The target is the DUF4097 and DUF4098 domain-containing protein YvlB from Nonomuraea.

Target sequence: MPVFSTPTPPAVHVDLPAGDLRVCATERQDTVVEVRPAEPASSDDHAYARSILVEQADGVITVKAPDGQRSRRAVHVDIALPEGSSLLAHTASTDVTTTGRLGEVAITCASGDVTVEHAVALRITTASGDVRCDVIEGDAVIDATSGKVGVGSVGGHVNVTTASGSAVIGRAHGDVTSRTASGDIVVHAVTRGQVNARSASGNVTLAVTEGSAAWLEISSLSGRVSSELEQSGEPGDAAETLEVHARTLSGDIAVLRASTR

Starting minibinder sequence: SRRLADIDLVLTENRRIEEDDLRVEIEVDGNRIRIEIEFRNAAGNEREWTLIFSKSSLKRGFGIVLDSNDLRVRVERDDDGDFTLRIR

Backbone model:
């Protein structure tokens, strides 16, 4: 079980075909990589787990499956590392879970679910599987061909693109861009900036923080449109401004006031 | 192929407008404006749009635009603070 001295948060690069990857960021000054066989009773899986390259070079910790193998063999990889560490992961059919506060996170996978608890910045590209992110301090870019995308809180700009699947954004403090071909778009709270939400076949629901002054452009070719922007009193001099562009071809669009909290 | 309507109003009082393929109901109640629009397009499909907002939700020069191939609805708060409705 390799242990590396990392008093400064490292960059970690992971390239795995199948299994699961768990990354846990805590207050620590070392990085521990544990590679386990997918099936503990399998001698082939034990041999495969031993073949995974784990090394530190040029300030980067690398966890990599051997080149040229064609059968999908699975491994379980657990990485414990300092808060603020960066992660670059390329996987095929691997579930990826991170806990604790990471710096920059970039994940590319073909299939499998991706869960990121907390990152400074995020980029996720996946062909299939669900994506859930809890807190992103800066910008988030998520491109998911098939699957549900959920983002809890984004401090910067958020861009979510799907072909088949819904996108749910909890609270956005910067610009929001969300596009899907087939699926719903929901934003539970947006405060300022520009919102561009487009679906071809699905509903768009956007909640605007109370007190914001809003310009709305809403287009639905064959659905219902509703906008309920009630509030008591006039916005103050320092009220935030918001521009909303929401579009669907066949679906409903609702623009509402968000609950304050 | 038909035009549904050509409407241009200042939203100061309750109104009901009914034309062949279009019905518009407007309620102005203090700080609240409610606009219900029902229309039938050239293919015979019926659509229903509902806008409810507080006047204080729109700054001067801001508005709400609803669009489809058959109908465009524009509500704006102009520079004088008046709310206008245009339907084309």
């Amino acid at each position: 079980m390799p242990v590396f001295s990392t008093p400064t948060p490292p960059a970690v690069h992971v390239d795995l075909p199948a299994g699961d990857l768990r990354v846990c960021a805590t207050e620590r000054q070392d990085t521990v990589v544990e590679v386990r066989p997918a099936e503990p009773a399998s001698s082939d899986d034990h041999a495969y787990a031993r073949s995974i390259l784990v090394e530190q070079a040029d300030g980067v910790i690398t966890v990599k499956a051997p080149d040229g193998q064609r059968s999908r063999r699975a491994v379980h990889v657990d990485i414990a590392l300092p808060e603020g560490s960066s992660l670059l992961a390329h996987t095929a059919s691997t579930d990826v879970t991170t806990t604790g506060r990471l710096g920059e996170v970039a994940i590319t996978c073909a299939s499998g679910d991706v869960t990121v608890e907390h990152a400074v910045a995020l980029r996720i590209t996946t062909a299939s599987g669900d994506v859930r992110c809890d807190v992103i301090e800066g910008d988030a870019v998520i491109d998911a061909t098939s699957g549900k995308v959920g983002v809890g809180s984004v401090g910067g700009h958020v861009n979510v693109t799907t072909a088949s699947g819904s996108a749910v954004i909890g609270r956005a403090h910067g610009d929001v861009t969300s596009r899907t071909a087939s699926g719903d778009i929901v934003v539970h709270a947006v405060t300022r900036g520009q919102v561009n939400a487009r679906s071809a076949s699905g509903n768009v629901t956007l909640a605007v923080t109370e007190g914001s002054a809003a310009w709305l452009e809403i287009s639905s070719l064959s659905g219902r449109v509703s906008s309920e922007l009630e509030q008591s009193g006039e916005p103050g001099d320092a009220a935030e401004t918001l521009e909303v562009h929401a579009r669907t071809l066949s679906g409903d669009i609702a623009v509402l006031r968000a609950s304050t909290r | 192929s038909r035009r549904l309507a050509d409407i241009d109003l200042v939203l100061t009082e309750n109104r009901r407008i009914e034309e062949d393929d279009l019905r518009v109901e407007i309620e102005v109640d203090g700080n609240r404006i409610r606009i219900e629009i029902e229309f039938r397009n050239a293919a015979g499909n019926e659509r229903e749009w509902t806008l409810i907002f507080s006047k204080s939700s729109l700054k001067r020069g801001f508005g709400i635009v609803l669009d489809s191939n058959d109908l465009r609805v524009r509500v704006e708060r102009d520079d004088d603070g008046d709310f206008t409705l245009r339907i084309r």

All structures and binding outcomes here are computed predictions, not laboratory measurements.

## Design 1: Arg32Tyr

Binder Arg32, on strand 4, forms a salt bridge with target Glu230. Substituting tyrosine is predicted to weaken binding greatly. The complex no longer has a reliable modelled arrangement, so new contacts cannot be read, but losing the positive charge is a likely cause.

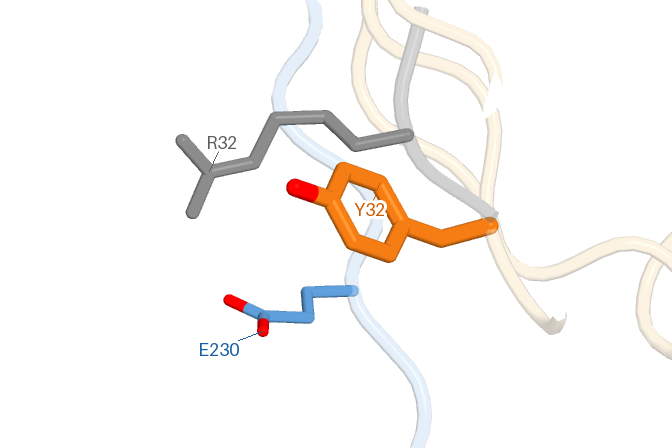
Arg32Tyr beside target Glu230, with the old side chain gray, the new one orange and target residues blue. Throughout, dashed lines are the polar contacts of just the one model drawn; only those that persist from model to model count as bonds in the text.

## Design 2: Gly63Leu

On binder strand 6, Gly63 makes a backbone hydrogen bond with target Leu216. With leucine here, predicted binding weakens and the binder's placement becomes uncertain. A bulky side chain may not fit where the strands meet.

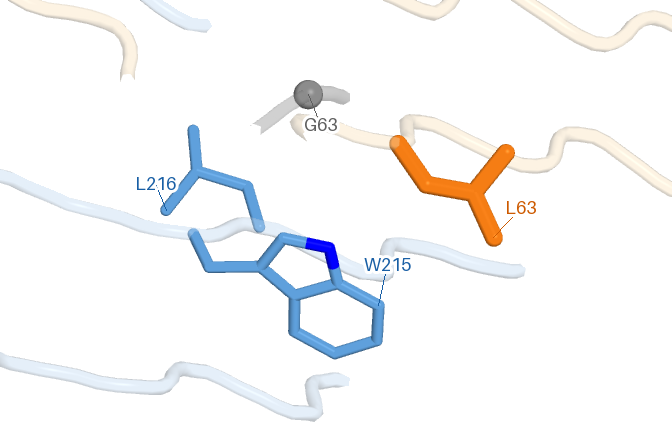
Gly63Leu with target Trp215 and Leu216.

## Design 3: Phe62Tyr

Binder Phe62, also on strand 6, rests against target Ala214 and Trp215. Tyrosine leaves predicted binding about the same. Its ring keeps those contacts, suggesting that the hydroxyl adds little. Elsewhere, binder Glu48 loses its salt bridge with target Arg224.

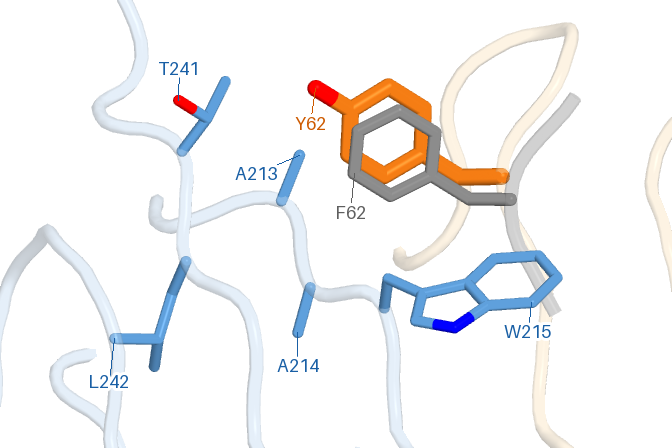
Phe62Tyr among target Ala213, Ala214, Trp215, Thr241 and Leu242.

## Design 4: Ile52His

Binder Ile52, on strand 5, pairs its backbone with target Ser227 and Leu229 and lies against Glu228 and Glu230. Histidine makes no appreciable difference to predicted binding. It keeps these contacts and hydrogen-bonds to both glutamates, while the binder's Glu48 salt bridge again disappears. The new bonds may merely replace bonds to water.

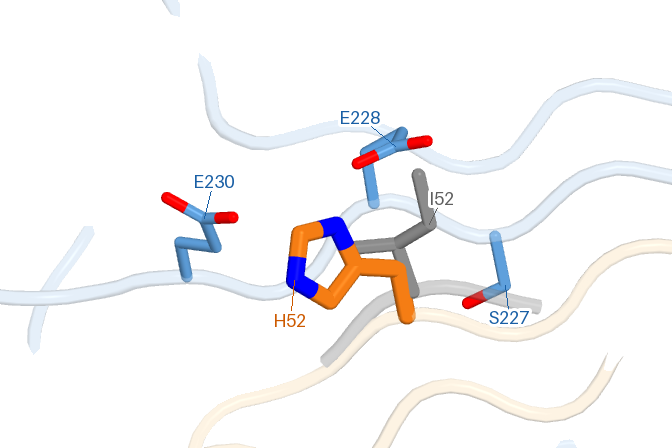
Ile52His with target Ser227, Glu228 and Glu230.

## Design 5: Leu66Ala

The side chain of binder Leu66, on strand 6, meets target Ile218 and Val225. Shortening it to alanine is predicted to strengthen binding greatly, and this design replaces the start as the running best.

Ala66 only grazes those residues. Binder Asp67 now hydrogen-bonds to target Ser219 through its side chain instead of its backbone, and the Glu48 salt bridge is lost. The contacts do not readily explain the gain, though a smaller residue may let the strands settle together.

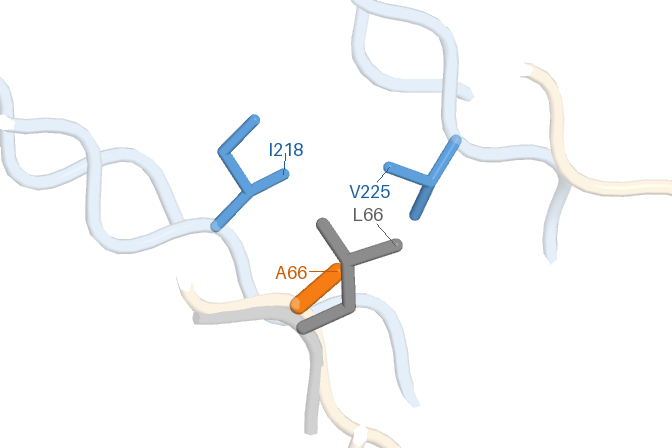
Leu66Ala facing target Ile218 and Val225.

## Design 6: Phe62Arg

In the running best, binder Phe62 covers target Ala213, Ala214 and Trp215. Arginine is predicted to weaken binding. It still touches Trp215 and gains a salt bridge with target Glu243, but leaves both alanines. The charge pair apparently cannot repay the lost nonpolar contact.

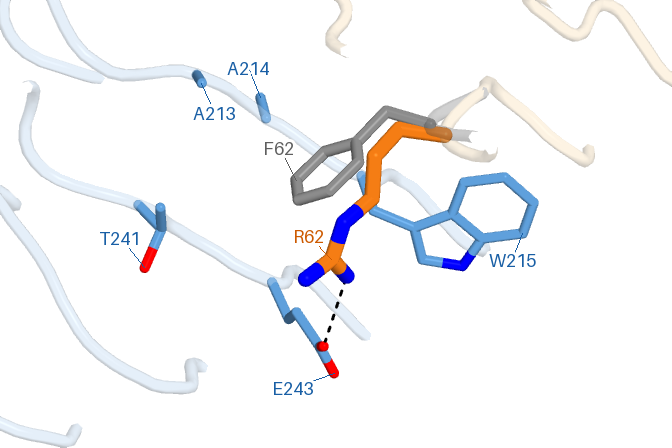
Phe62Arg with target Ala213, Ala214, Trp215, Thr241 and Glu243.

## Design 7: Asp70Arg and Arg77Glu

Binder Asp70, in a loop, brushes target Leu221, while Arg77, on strand 7, has no lasting target contact. Reversing both charges sharply weakens predicted binding. Neither new residue holds onto the target, and contacts vanish between binder Trp49, Ser54 and Asp67 and target Gly223, Glu230 and Ser219, respectively. The effect seems indirect and cannot be assigned to either substitution.

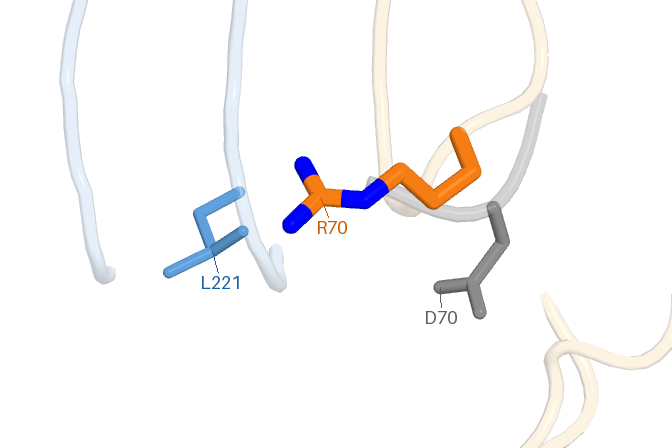
Asp70Arg near target Leu221.

## Design 8: Glu18Arg

Binder Glu18, on strand 2, makes no persistent contact with the target. Predicted binding is essentially unchanged with arginine. It too stays clear of the target, which probably explains the tolerance.

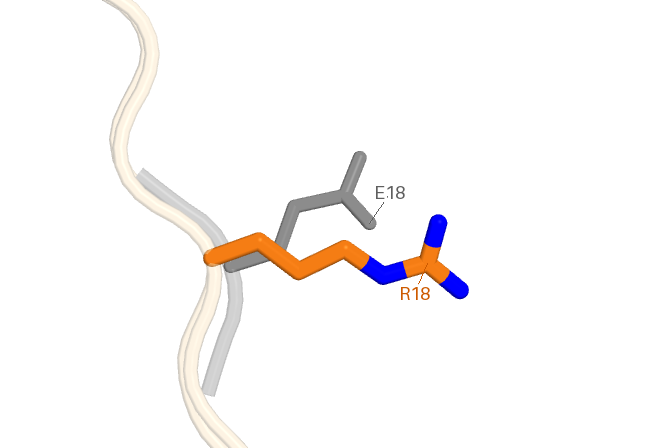
Glu18Arg, with no target residue near enough to draw.

## Design 9: Phe62Met

Methionine replaces binder Phe62 over target Ala213, Ala214 and Trp215. Predicted binding holds about level, so the running best keeps phenylalanine. Met62 retains the alanines and trades Trp215 for target Thr241, suggesting that a flexible nonpolar chain can stand in for a ring.

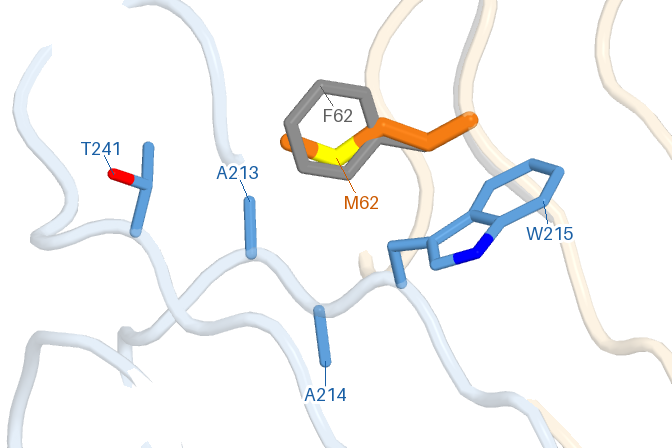
Phe62Met with target Ala213, Ala214, Trp215 and Thr241.

## Design 10: Trp49Met and Phe62Met

Binder Trp49, on strand 5, hydrogen-bonds to the backbone of target Gly223 and leans on Arg224 and Val225; Phe62 covers target Ala213 through Trp215. Changing both to methionine is predicted to strengthen binding, giving a new running best.

Met49 touches only Val225, and Met62 sits as in Design 9. Binder Ser68 takes over the bond to Gly223, while Ala66 and Asp67 close against target Ile218 and Ser219. Binder Arg47, Thr50 and Ser54 each lose contact with a target partner. Since Phe62Met alone was neutral, removing the bulky tryptophan plausibly lets strand 6 approach, although the gain may require both substitutions.

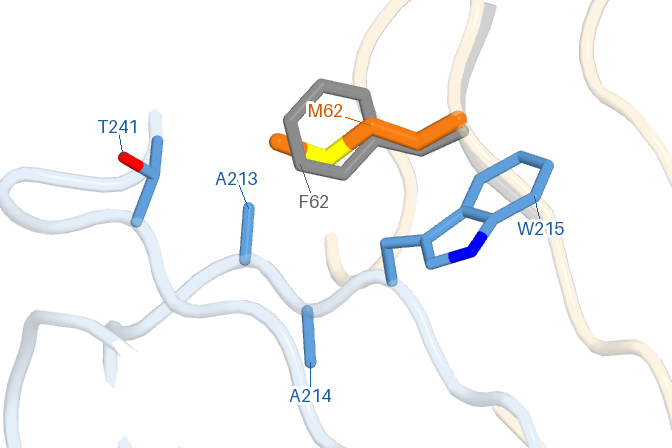
Phe62Met in the double substitution, with target Ala213, Ala214, Trp215 and Thr241.

## Design 11: Glu48Ala

In the running best, binder Glu48 on strand 5 again forms a salt bridge with target Arg224. Alanine has little effect on predicted binding. It scarcely reaches Arg224, while binder Ser54 and Ser56 gain contacts with target Glu230 and Gln231. This bridge, which comes and goes between designs, appears dispensable.

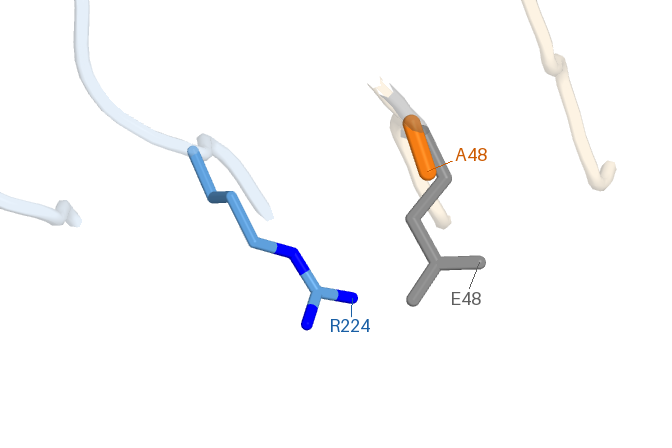
Glu48Ala beside target Arg224.

## Design 12: Arg32Glu

Binder Arg32 lies against target Glu230 and pairs with its charge. Glutamate is predicted to weaken binding. Two negative charges now sit close together, and binder Ser68 and Asn69 lose contacts around the target's Leu221 to Val225 turn, although strand 5 gains some nearby. Together with the tyrosine result, this suggests that the positive charge matters.

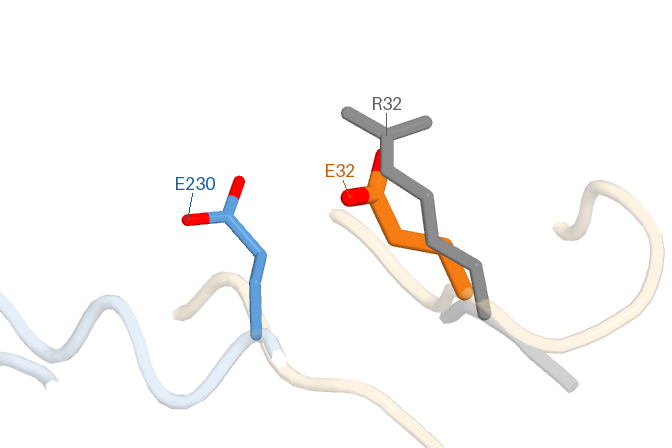
Arg32Glu opposite target Glu230.

## Design 13: Gly61Tyr and Arg74Leu

Binder Gly61, on strand 6, and Arg74, on strand 7, both skim target Trp215. The substitutions together are predicted to weaken binding severely. No dependable arrangement of the complex emerges. Tyrosine may crowd the interface, or losing arginine may unsettle the binder; their effects cannot be separated.

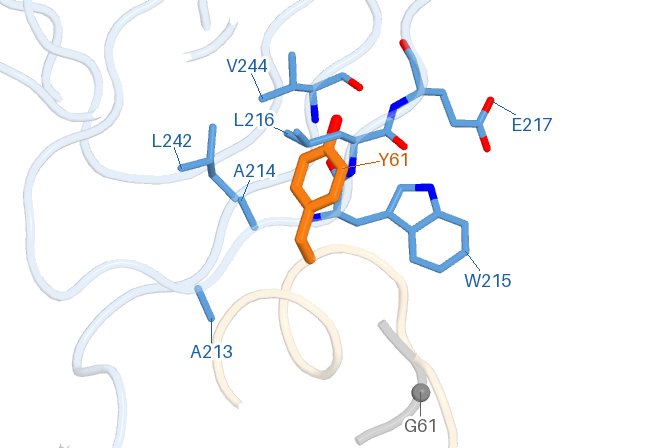
Gly61Tyr laid onto the earlier design's pose, with target Ala213 through Glu217, Leu242 and Val244.

## Design 14: Asp67Ser

Binder Asp67 pairs its backbone with target Ile218 and Ser220 and rests on Ser219. Serine strengthens predicted binding, and this design becomes the running best. Those contacts persist, binder Asn69 adds a backbone bond to Ser220, and Met62 reaches target Trp215. A small, neutral side chain may ease the extension of strand pairing along this acidic target edge.

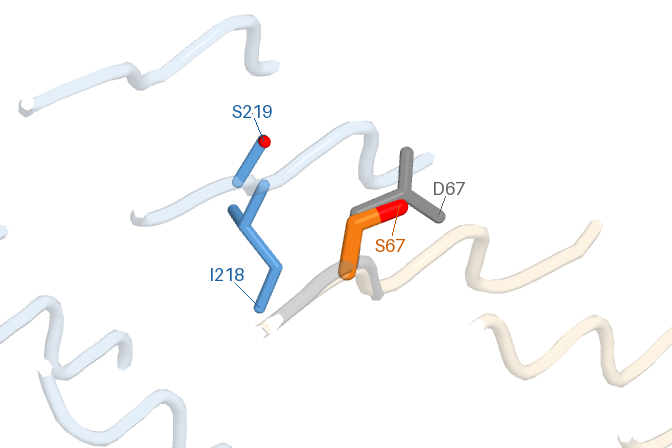
Asp67Ser with target Ile218 and Ser219.

## Design 15: Ile52Thr and Val65Ala

Binder Ile52 pairs with target Ser227 and Leu229 and touches Glu228 and Glu230. Binder Val65 pairs with target Leu216 and Ile218 and touches Glu217. With both substitutions, predicted binding stays about where it was, and neither is kept. Only the Glu228 contact goes, suggesting that these positions work mainly through their backbones.

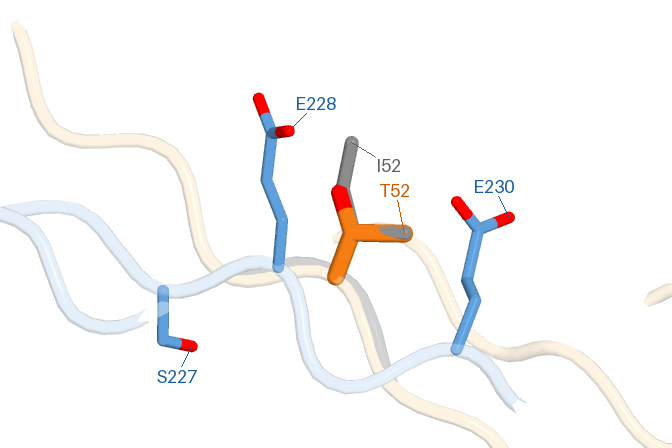
Ile52Thr with target Ser227, Glu228 and Glu230.

## What the target wants

Design 14 is the overall best, carrying Trp49Met, Phe62Met, Leu66Ala and Asp67Ser. Its interface is confidently modelled, and it is predicted to bind far more strongly than the start.

Final sequence: SRRLADIDLVLTENRRIEEDDLRVEIEVDGNRIRIEIEFRNAAGNEREMTLIFSKSSLKRGMGIVASSNDLRVRVERDDDGDFTLRIR

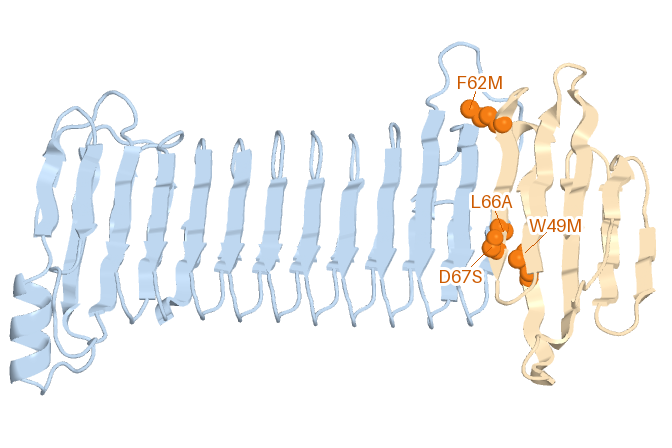
The final complex, with the target pale blue, the binder pale orange and side chains differing from the start as orange spheres.

The predictions favor backbone pairing along two target edges. Binder residues 50, 52 and 54 pair with target Ser227 and Leu229, while 57, 63, 65, 67 and 69 follow target Ala214 through Leu221. Binder Phe53 and Ile64, never varied, supply nonpolar contact with target Leu229 and Leu216.

Among binder side chains, the predictions favor arginine at 32 opposite target Glu230, glycine at 63, alanine at 66 and serine at 67. Position 62 accepts phenylalanine, tyrosine or methionine, and methionine at 49 is favored in combination with Met62. Positions 18, 48, 52 and 65 tolerate the changes tried.

The predictions argue against losing the positive charge at 32, placing arginine at 62, or having leucine at 63 or 66. They also disfavor the pairs Asp70Arg with Arg77Glu and Gly61Tyr with Arg74Leu.